# Fitting a helical minibinder to a ferredoxin, swap by swap

A phenylalanine projects from a strand of the target, a ferredoxin from Pseudomonadota, offering its ring to a partner. Around it lie lysines, arginines and loops bearing leucine and histidine. The binder is a 64-residue miniprotein that lays two helices across this surface.

Target sequence: MARHRVAALAELPENGNKAFDAGGASVLLCRSAAGIFAVENRCSHQLAGLEGGKVKGPHIFCPLHGVRFDLRTGAPNGTLTKKPIAVYPVSVEGDEVIVDLPD

Starting binder: GMTEEERIRKVKEFNDIQDALIDIIFPELAKTMSKEEAYDALSKILEPLEEAFHAMMEKLWSEN

Predicted starting complex, target first:
Amino acid sequence: MARHRVAALAELPENGNKAFDAGGASVLLCRSAAGIFAVENRCSHQLAGLEGGKVKGPHIFCPLHGVRFDLRTGAPNGTLTKKPIAVYPVSVEGDEVIVDLPD
Amino acid sequence: GMTEEERIRKVKEFNDIQDALIDIIFPELAKTMSKEEAYDALSKILEPLEEAFHAMMEKLWSEN
């Protein structure tokens, strides 16, 4: 695991997301009333990006087919896919968001 | 049948409806349980709507 400083906390609007290229992956930072989350920026249903999908509580909604993923576990809801998305450890240190990504 | 552009629009509309439902329901659930419990209860409320919507969309797509 390698630690990546990916954003200032202030850059993350409430109920929003932002994608970063880090550790050879596209990582999506999501912010809501439930917290700050880091997931792969790829819907497991048809491998489209999740960036721009609605973030609400601990959930993100894929903008292409509407699969809801739990940002805490990566688990999808419904029958369109059963394949989870990757979830990465995230921390806030000072005013910076740090994500742990595989080497 | 339904075009890909129309499908994307319907998905966005359904996601917007769910967003609004969460704003209405979650604060009421959170009055009587923890936030974690409220999100779990909310997920159970949303699940049958999502299943019905996705089944309908699959049917409409396949008809043309």

Every structure and outcome here comes from computation, and none has been checked at the bench. Each step makes a pair of swaps in the binder and is compared with the parent, the best design so far.

## Step 1: Asn15→Val and Ser43→Val

Asn15, on the binder's first helix, rests against the target's Phe61. Ser43, on the second, hydrogen-bonds to the target's Arg68. Predicted binding is essentially unchanged, and the parent stays.

Val15 touches the target's Lys54 as well as Phe61, but Val43 has no hydroxyl and only grazes Arg68. Salt bridges from the binder's Asp16 and Glu36 also disappear. Gains and losses may cancel.

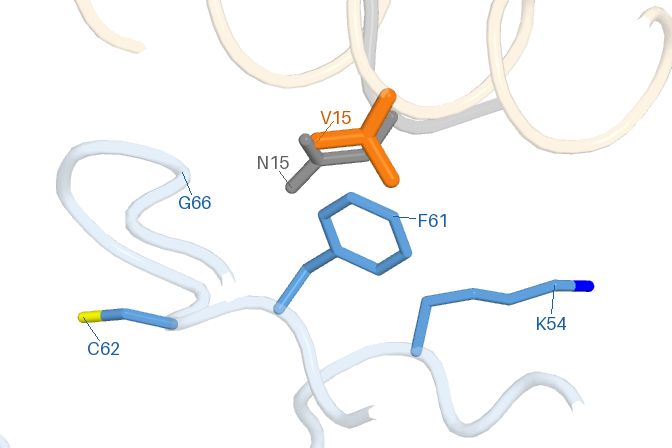
Asn15→Val near target Lys54 and Phe61, with the old side chain gray, the new one orange and target residues blue. Dashes in these pictures mark polar contacts in a single prediction; the discussion ignores those that don't recur across predictions.

## Step 2: Val11→Leu and Glu50→Leu

Val11 sits against the target's Leu64 and His65. Glu50 forms a salt bridge with target Arg68 and a hydrogen bond with target Asn77. The variant is less likely to bind, by the model, and is set aside.

No reliable placement emerges, so there are no new contacts to read. Leucine cannot replace a carboxylate's polar bonds, and it might crowd position 11; either could be responsible.

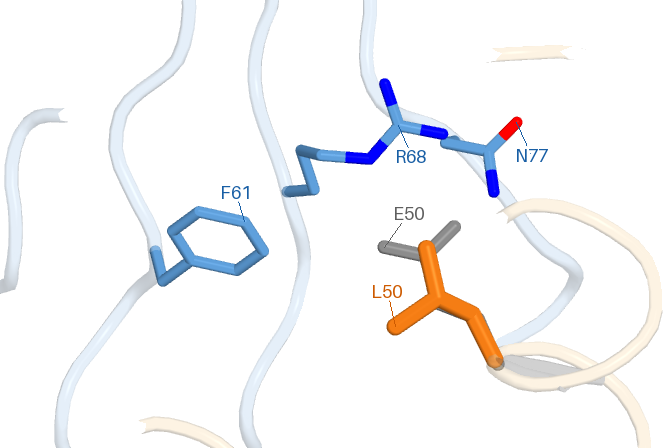
Glu50→Leu, overlaid on the parent's pose, beside target Arg68 and Asn77.

## Step 3: Asn15→Thr and Glu36→Asn

Asn15 leans on the target's Phe61, while Glu36, early in the second helix, pairs with the target's Arg72. Computed binding goes up, and both swaps enter the parent.

Thr15 keeps the ring contact, and Asn36 trades the salt bridge for a hydrogen bond. The binder's Leu46 now reaches target Arg68. Threonine's methyl group may suit an aromatic neighbor, though the two swaps cannot be separated.

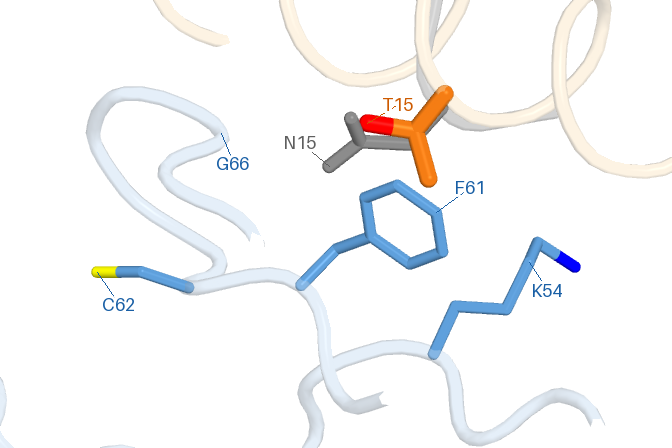
Asn15→Thr beside target Phe61 and Lys54.

## Step 4: Glu47→Thr and Glu50→Asp

These swaps lie one turn apart on the second helix. Glu47 only brushes the target's Arg68 and Asn77, whereas Glu50 lies against Arg68 and forms a salt bridge with it. Predicted binding is much stronger, and this variant becomes the parent.

Thr47 remains peripheral. Asp50 keeps the salt bridge and nestles against both target residues. New contacts join binder Val11 to target Pro63, Lys35 to target Ala33, and Glu51 to target Thr79. The shorter acid may let the binder seat better, although Thr47 could contribute.

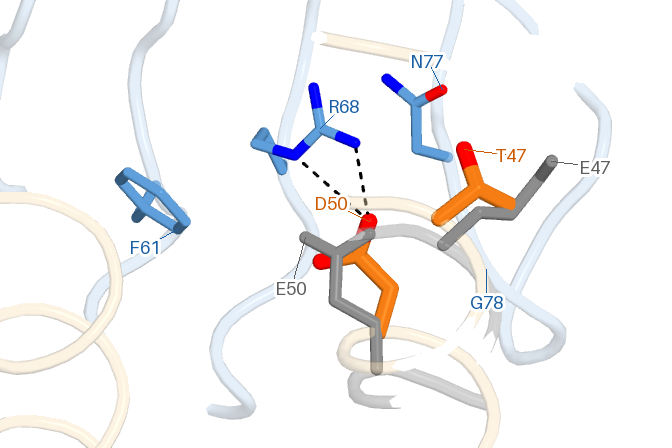
Glu47→Thr and Glu50→Asp facing target Arg68 and Asn77.

## Step 5: Gln18→Arg and Ser43→Ala

Gln18 lies on the target's Phe61, and Ser43 now hydrogen-bonds to both Arg68 and Asn77 of the target. The predicted effect is strongly negative, so neither swap is kept.

The model cannot settle on a pose. Arg18 brings positive charge toward an already basic surface, and Ala43 removes a hydroxyl. Valine at 43 is tolerated in step 1, which casts suspicion on the arginine, but that comparison involves a different parent.

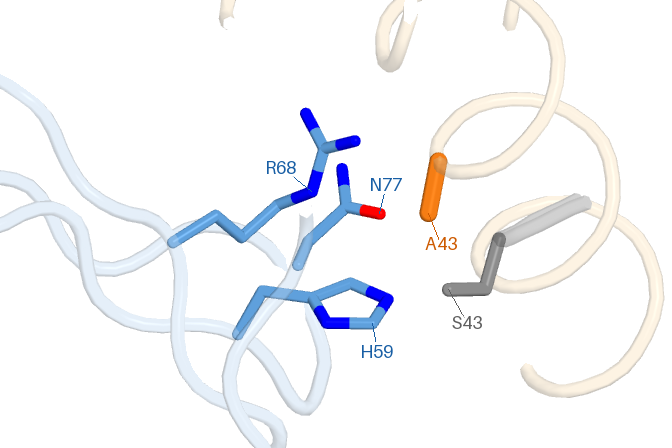
Ser43→Ala near target His59, Arg68 and Asn77.

## Step 6: Gln18→Met and Trp61→Glu

Gln18 touches the target's Phe61. The binder's own Trp61, near the end of its second helix, lies against the target's His45, His65 and Leu80. This variant is more likely to bind, by the model, and takes over as parent.

Met18 stays on the target's ring, and the binder's Phe14 joins it. Glu61 hardly reaches His65. Methionine's flexible, nonpolar chain is a natural partner for a ring, but the gain could instead come from removing a bulky tryptophan at the edge.

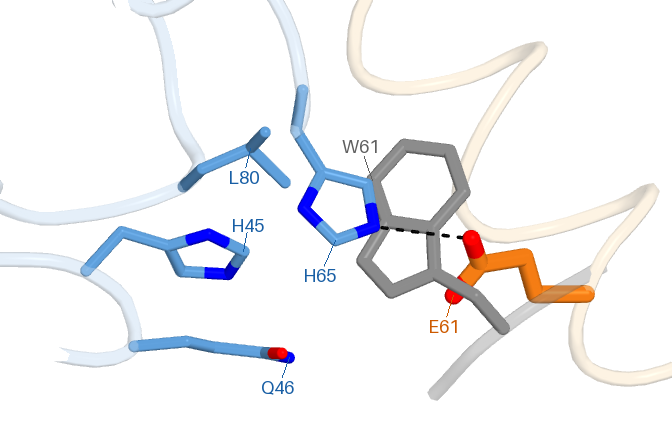
Trp61→Glu near target His45, His65 and Leu80.

## Step 7: Asp50→Glu and Glu61→Trp

Asp50 fits against the target's Arg68 and Asn77, and Glu61 skims the target's His65. With the original residues restored, computed binding goes down, and the parent stands.

Glu50 keeps the salt bridge and hydrogen-bonds to Asn77, while Trp61 finds no stable partner. The binder's Phe14, Ser43 and Leu46 each lose an interaction. The longer acid may shift the helices, though tryptophan could share the blame.

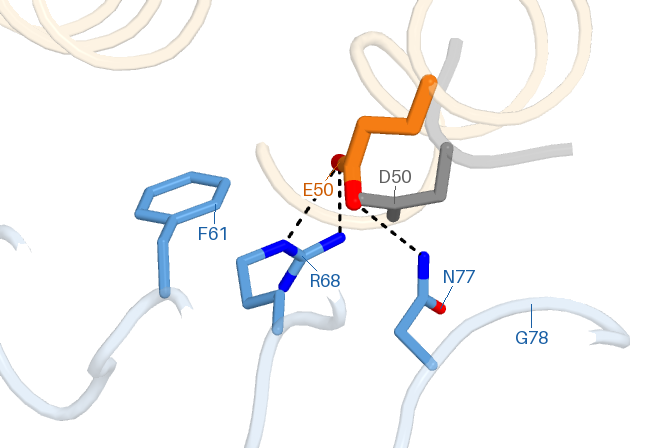
Asp50→Glu beside target Arg68 and Asn77.

## Step 8: Arg7→Leu and Tyr39→Met

Arg7, early in the first helix, lies along the target's Leu64 and His65 and hydrogen-bonds to the Leu64 backbone. Tyr39, on the second helix, covers the target's Ala34, Gly57 and Pro58. Predicted binding is far weaker, and the variant is dropped.

Leu7 keeps the packing but not the hydrogen bond. Met39 leaves Gly57 and touches target Arg72, while the binder's Lys35 and Asn36 lose their hydrogen bonds. Disturbing both regions at once may explain the large loss.

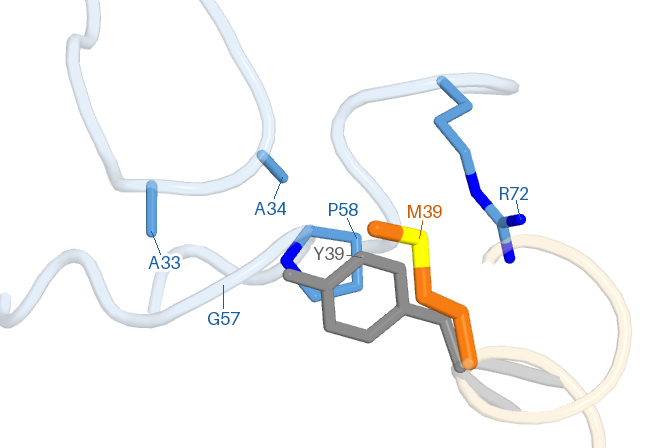
Tyr39→Met among target Ala34, Gly57, Pro58 and Arg72.

## Step 9: Thr15→Asn and His54→Tyr

Thr15 contacts the target's Lys54 and Phe61. His54, late in the second helix, rests on the target's Leu80. The predicted effect is negative, and the parent is retained.

Asn15 keeps the same neighbors. Tyr54 adds contact with target Val67 and a hydrogen bond to the backbone of target Asn77. Meanwhile Arg7, Val11 and Asp16 on the binder's first helix lose interactions, so the larger ring may seat one helix at the other's expense. Losing threonine's methyl group could also matter.

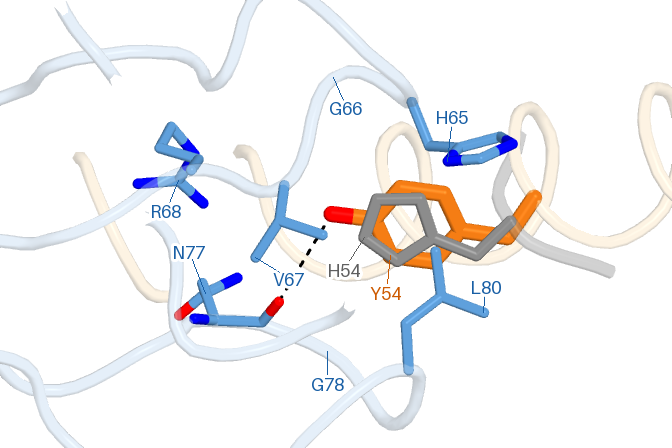
His54→Tyr near target Val67, Asn77 and Leu80.

## Step 10: Lys35→Leu and Tyr39→His

Lys35 hydrogen-bonds to the backbone of target Ala33, and Tyr39 spans target Ala34, Gly57 and Pro58. Computed binding holds about level, leaving the parent in place.

Leu35 makes no lasting contact, and His39 keeps only Pro58. The lysine's bond therefore looks dispensable, and a smaller ring against the proline may be enough.

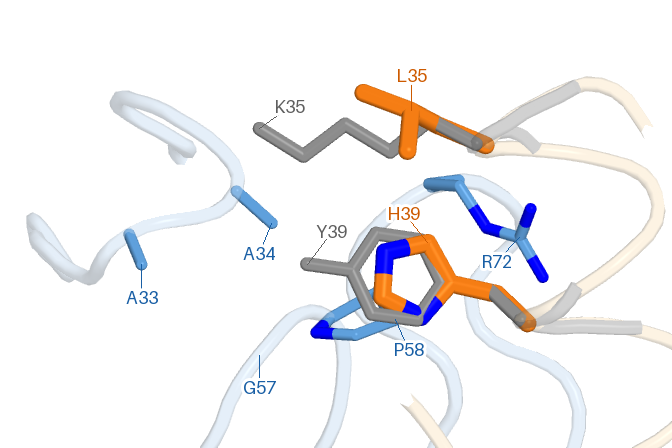
Lys35→Leu and Tyr39→His near target Ala33, Ala34 and Pro58.

## Step 11: Met18→Gln and Phe53→Tyr

Met18 lies on the target's Phe61, while Phe53, on the second helix, scarcely meets the target's His65. The variant is about as likely to bind, by the model, so the parent continues.

Gln18 still covers the ring and Tyr53 stays marginal, although binder Phe14 and Asp50 lose some packing. Glutamine seems an adequate substitute, which hints that removing tryptophan matters more than adding methionine in step 6.

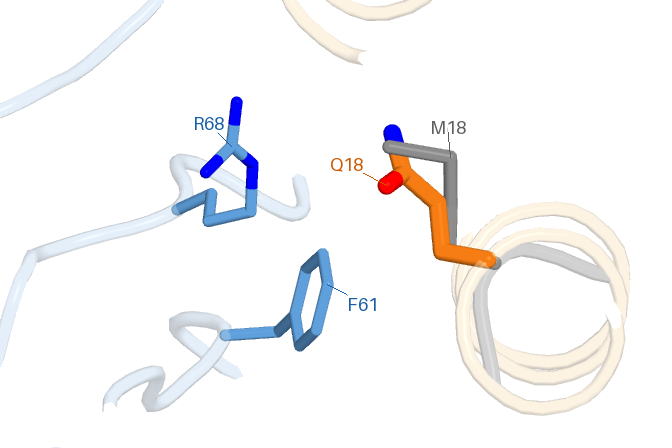
Met18→Gln beside target Phe61 and Arg68.

## Step 12: Arg7→Tyr and Met18→Gln

Arg7 contacts the target's Leu64 and His65, and Met18 the target's Phe61. Predicted binding is weaker, and neither swap carries forward.

Tyr7 touches only His65, and binder Val11 slips off target Pro63. Gln18 remains on the ring. Since glutamine is tolerated in step 11, tyrosine is the likelier cause, perhaps because it fits this loop poorly.

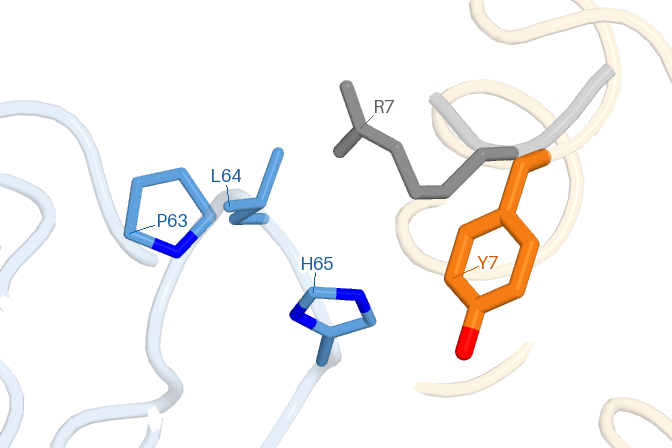
Arg7→Tyr against target Pro63, Leu64 and His65.

## Step 13: Met18→Tyr and Glu61→Trp

Met18 rests on the target's Phe61, and the binder's Glu61 is only just within reach of target His65. Computed binding falls, so the parent is unchanged.

Tyr18 reaches both Phe61 and Arg68 of the target, and Trp61 settles on target His65 and Leu80. However, binder Arg7 loses its hydrogen bond, Phe14 leaves the target's ring and Asp50 stops packing against Arg68. The added bulk may displace better-fitting neighbors.

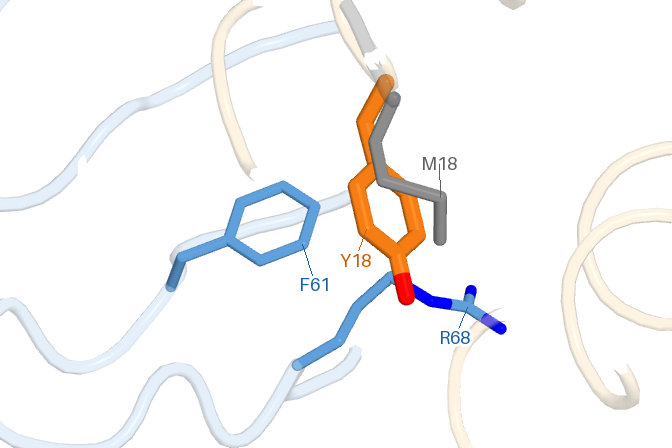
Met18→Tyr beside target Phe61 and Arg68.

## Step 14: Glu58→Leu and Glu61→Arg

Toward the end of the second helix, Glu58 touches the target's Leu80 and Glu61 grazes the target's His65. The predicted effect is neutral, and the parent stays.

Leu58 keeps the Leu80 contact, Arg61 brushes target Gln46 and His65, and binder Glu51 loses target Thr79. This edge appears fairly indifferent to charge.

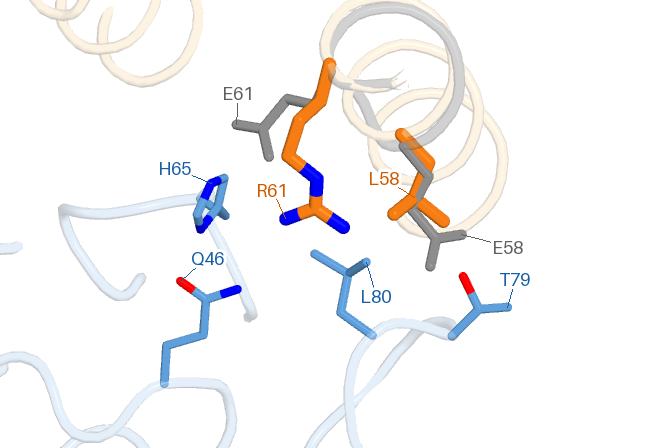
Glu58→Leu and Glu61→Arg near target Gln46, His65 and Leu80.

## Step 15: Arg7→Phe and Asp16→Ile

Arg7 hydrogen-bonds to the backbone of target Leu64, and Asp16, farther along the first helix, forms a salt bridge with target Lys54. Predicted binding barely moves, and the swaps are not adopted.

Phe7 touches only target His65, and Ile16 has no steady partner. The binder's Glu4 and Ile8 now meet Leu64, and its Met57 meets His65, possibly compensating. Arginine's hydrogen bond thus seems replaceable, though the contacts do not clearly explain why this pair fares better than the tyrosine variant.

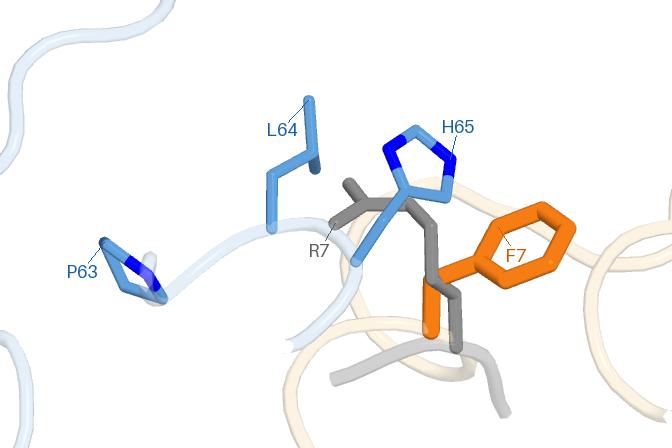
Arg7→Phe beside target Pro63, Leu64 and His65.

## Step 16: Glu13→Gln and Asp50→Glu

Glu13, on the first helix, has no regular contact with the target. Asp50 sits against target Arg68 and Asn77. The model rates this variant less likely to bind, and it is discarded.

Gln13 also stays clear of the target, making this the cleanest look at position 50. Glu50 retains the salt bridge, yet binder Phe14 again leaves target Phe61 and Ser43 again loses its bond to Asn77. With the charge at 50 unchanged, length is the probable explanation.

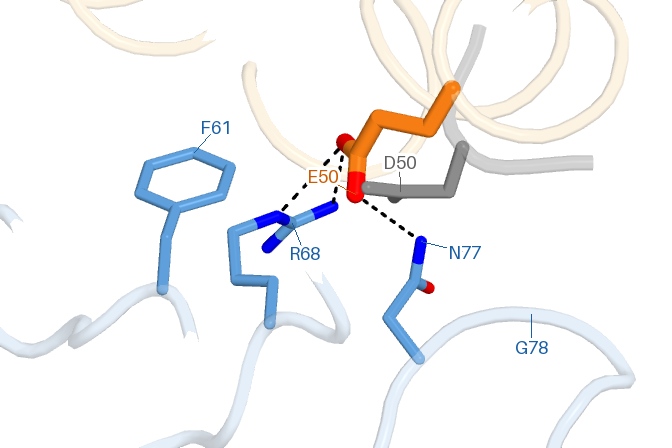
Asp50→Glu near target Phe61, Arg68 and Asn77.

## Step 17: Asp19→Glu and Asn36→Val

Asp19, midway along the first helix, forms salt bridges with the target's Lys54 and Lys56. Asn36 hydrogen-bonds to the target's Arg72. Computed binding is much the same, and the parent remains.

Glu19 keeps both bridges, presumably because flexible lysines can accommodate a longer acid. Val36 hardly touches Arg72, but binder Asp40 no longer sits close to the like-charged target Asp70, which may offset that loss.

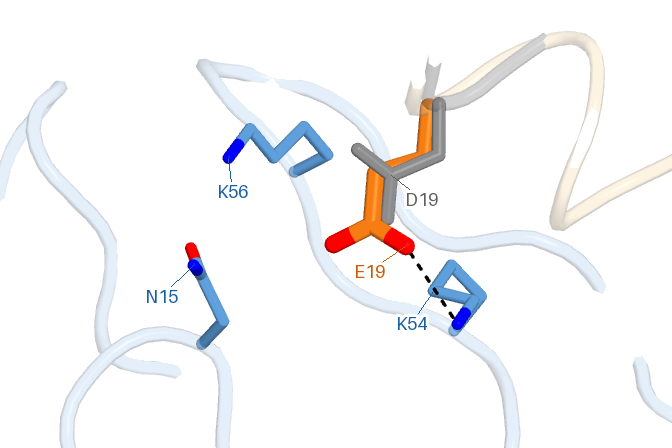
Asp19→Glu near target Asn15, Lys54 and Lys56.

## Step 18: Ile22→Ala and Asp50→Thr

Ile22, on the first helix, lies against the target's Lys56. Asp50 pairs with target Arg68 and touches target Asn77. Predicted binding drops sharply, and the parent is kept.

Ala22 still reaches Lys56, but Thr50 loses the salt bridge and only skims its neighbors. Binder Ser43 also loses hydrogen bonds. A short side chain without charge seems insufficient at 50, although trimming Ile22 may add to the damage.

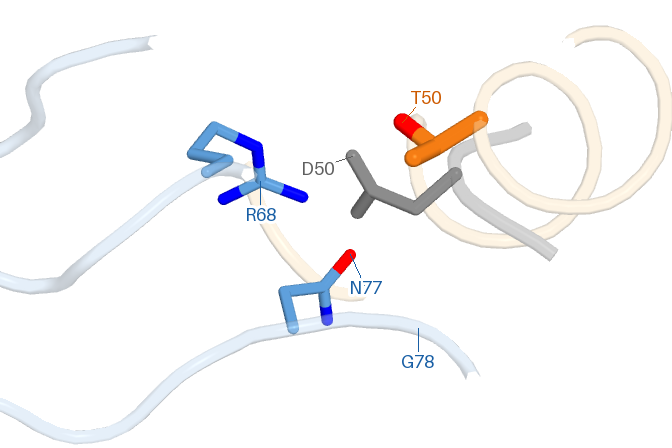
Asp50→Thr beside target Arg68 and Asn77.

## What this target wants from a binder

The best design is the one from step 6, carrying Asn15→Thr, Gln18→Met, Glu36→Asn, Glu47→Thr, Glu50→Asp and Trp61→Glu. Its predicted binding is far stronger than that of the starting binder, and the model is confident in its interface.

Final binder: GMTEEERIRKVKEFTDIMDALIDIIFPELAKTMSKNEAYDALSKILTPLDEAFHAMMEKLESEN

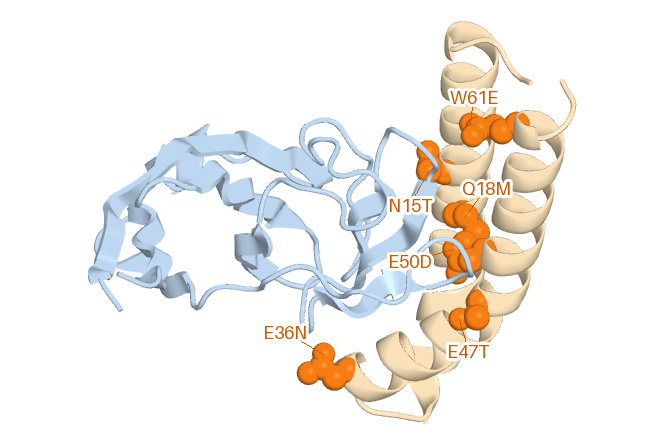
The final complex, with the target pale blue, the binder pale orange and side chains that differ from the start shown as orange spheres.

The predictions most clearly favor a short acid at binder position 50, facing the target's Arg68 and Asn77, with Ser43 and Leu46 alongside. Every variant that replaces Asp50 fares worse, even when glutamate preserves the charge.

Around the target's Phe61, the favored arrangement is the binder's Phe14, a compact Thr15 and a flexible, uncharged methionine or glutamine at 18. The target's Lys54 and Lys56 are met by acids, with either aspartate or glutamate serving at binder position 19. Binder Arg7 and Val11 cover the target's Pro63–His65 loop, and a ring at binder position 39, tyrosine or histidine, suits target Pro58. Binder positions 35, 36 and 58 appear forgiving.

The predictions argue against tryptophan at binder position 61 and, less certainly because each comes with another swap, against arginine or tyrosine at 18, leucine or tyrosine at 7, leucine at 11, methionine at 39 and tyrosine at 54. Overall, they favor side chains sized to let both helices seat together over larger ones that add contacts locally.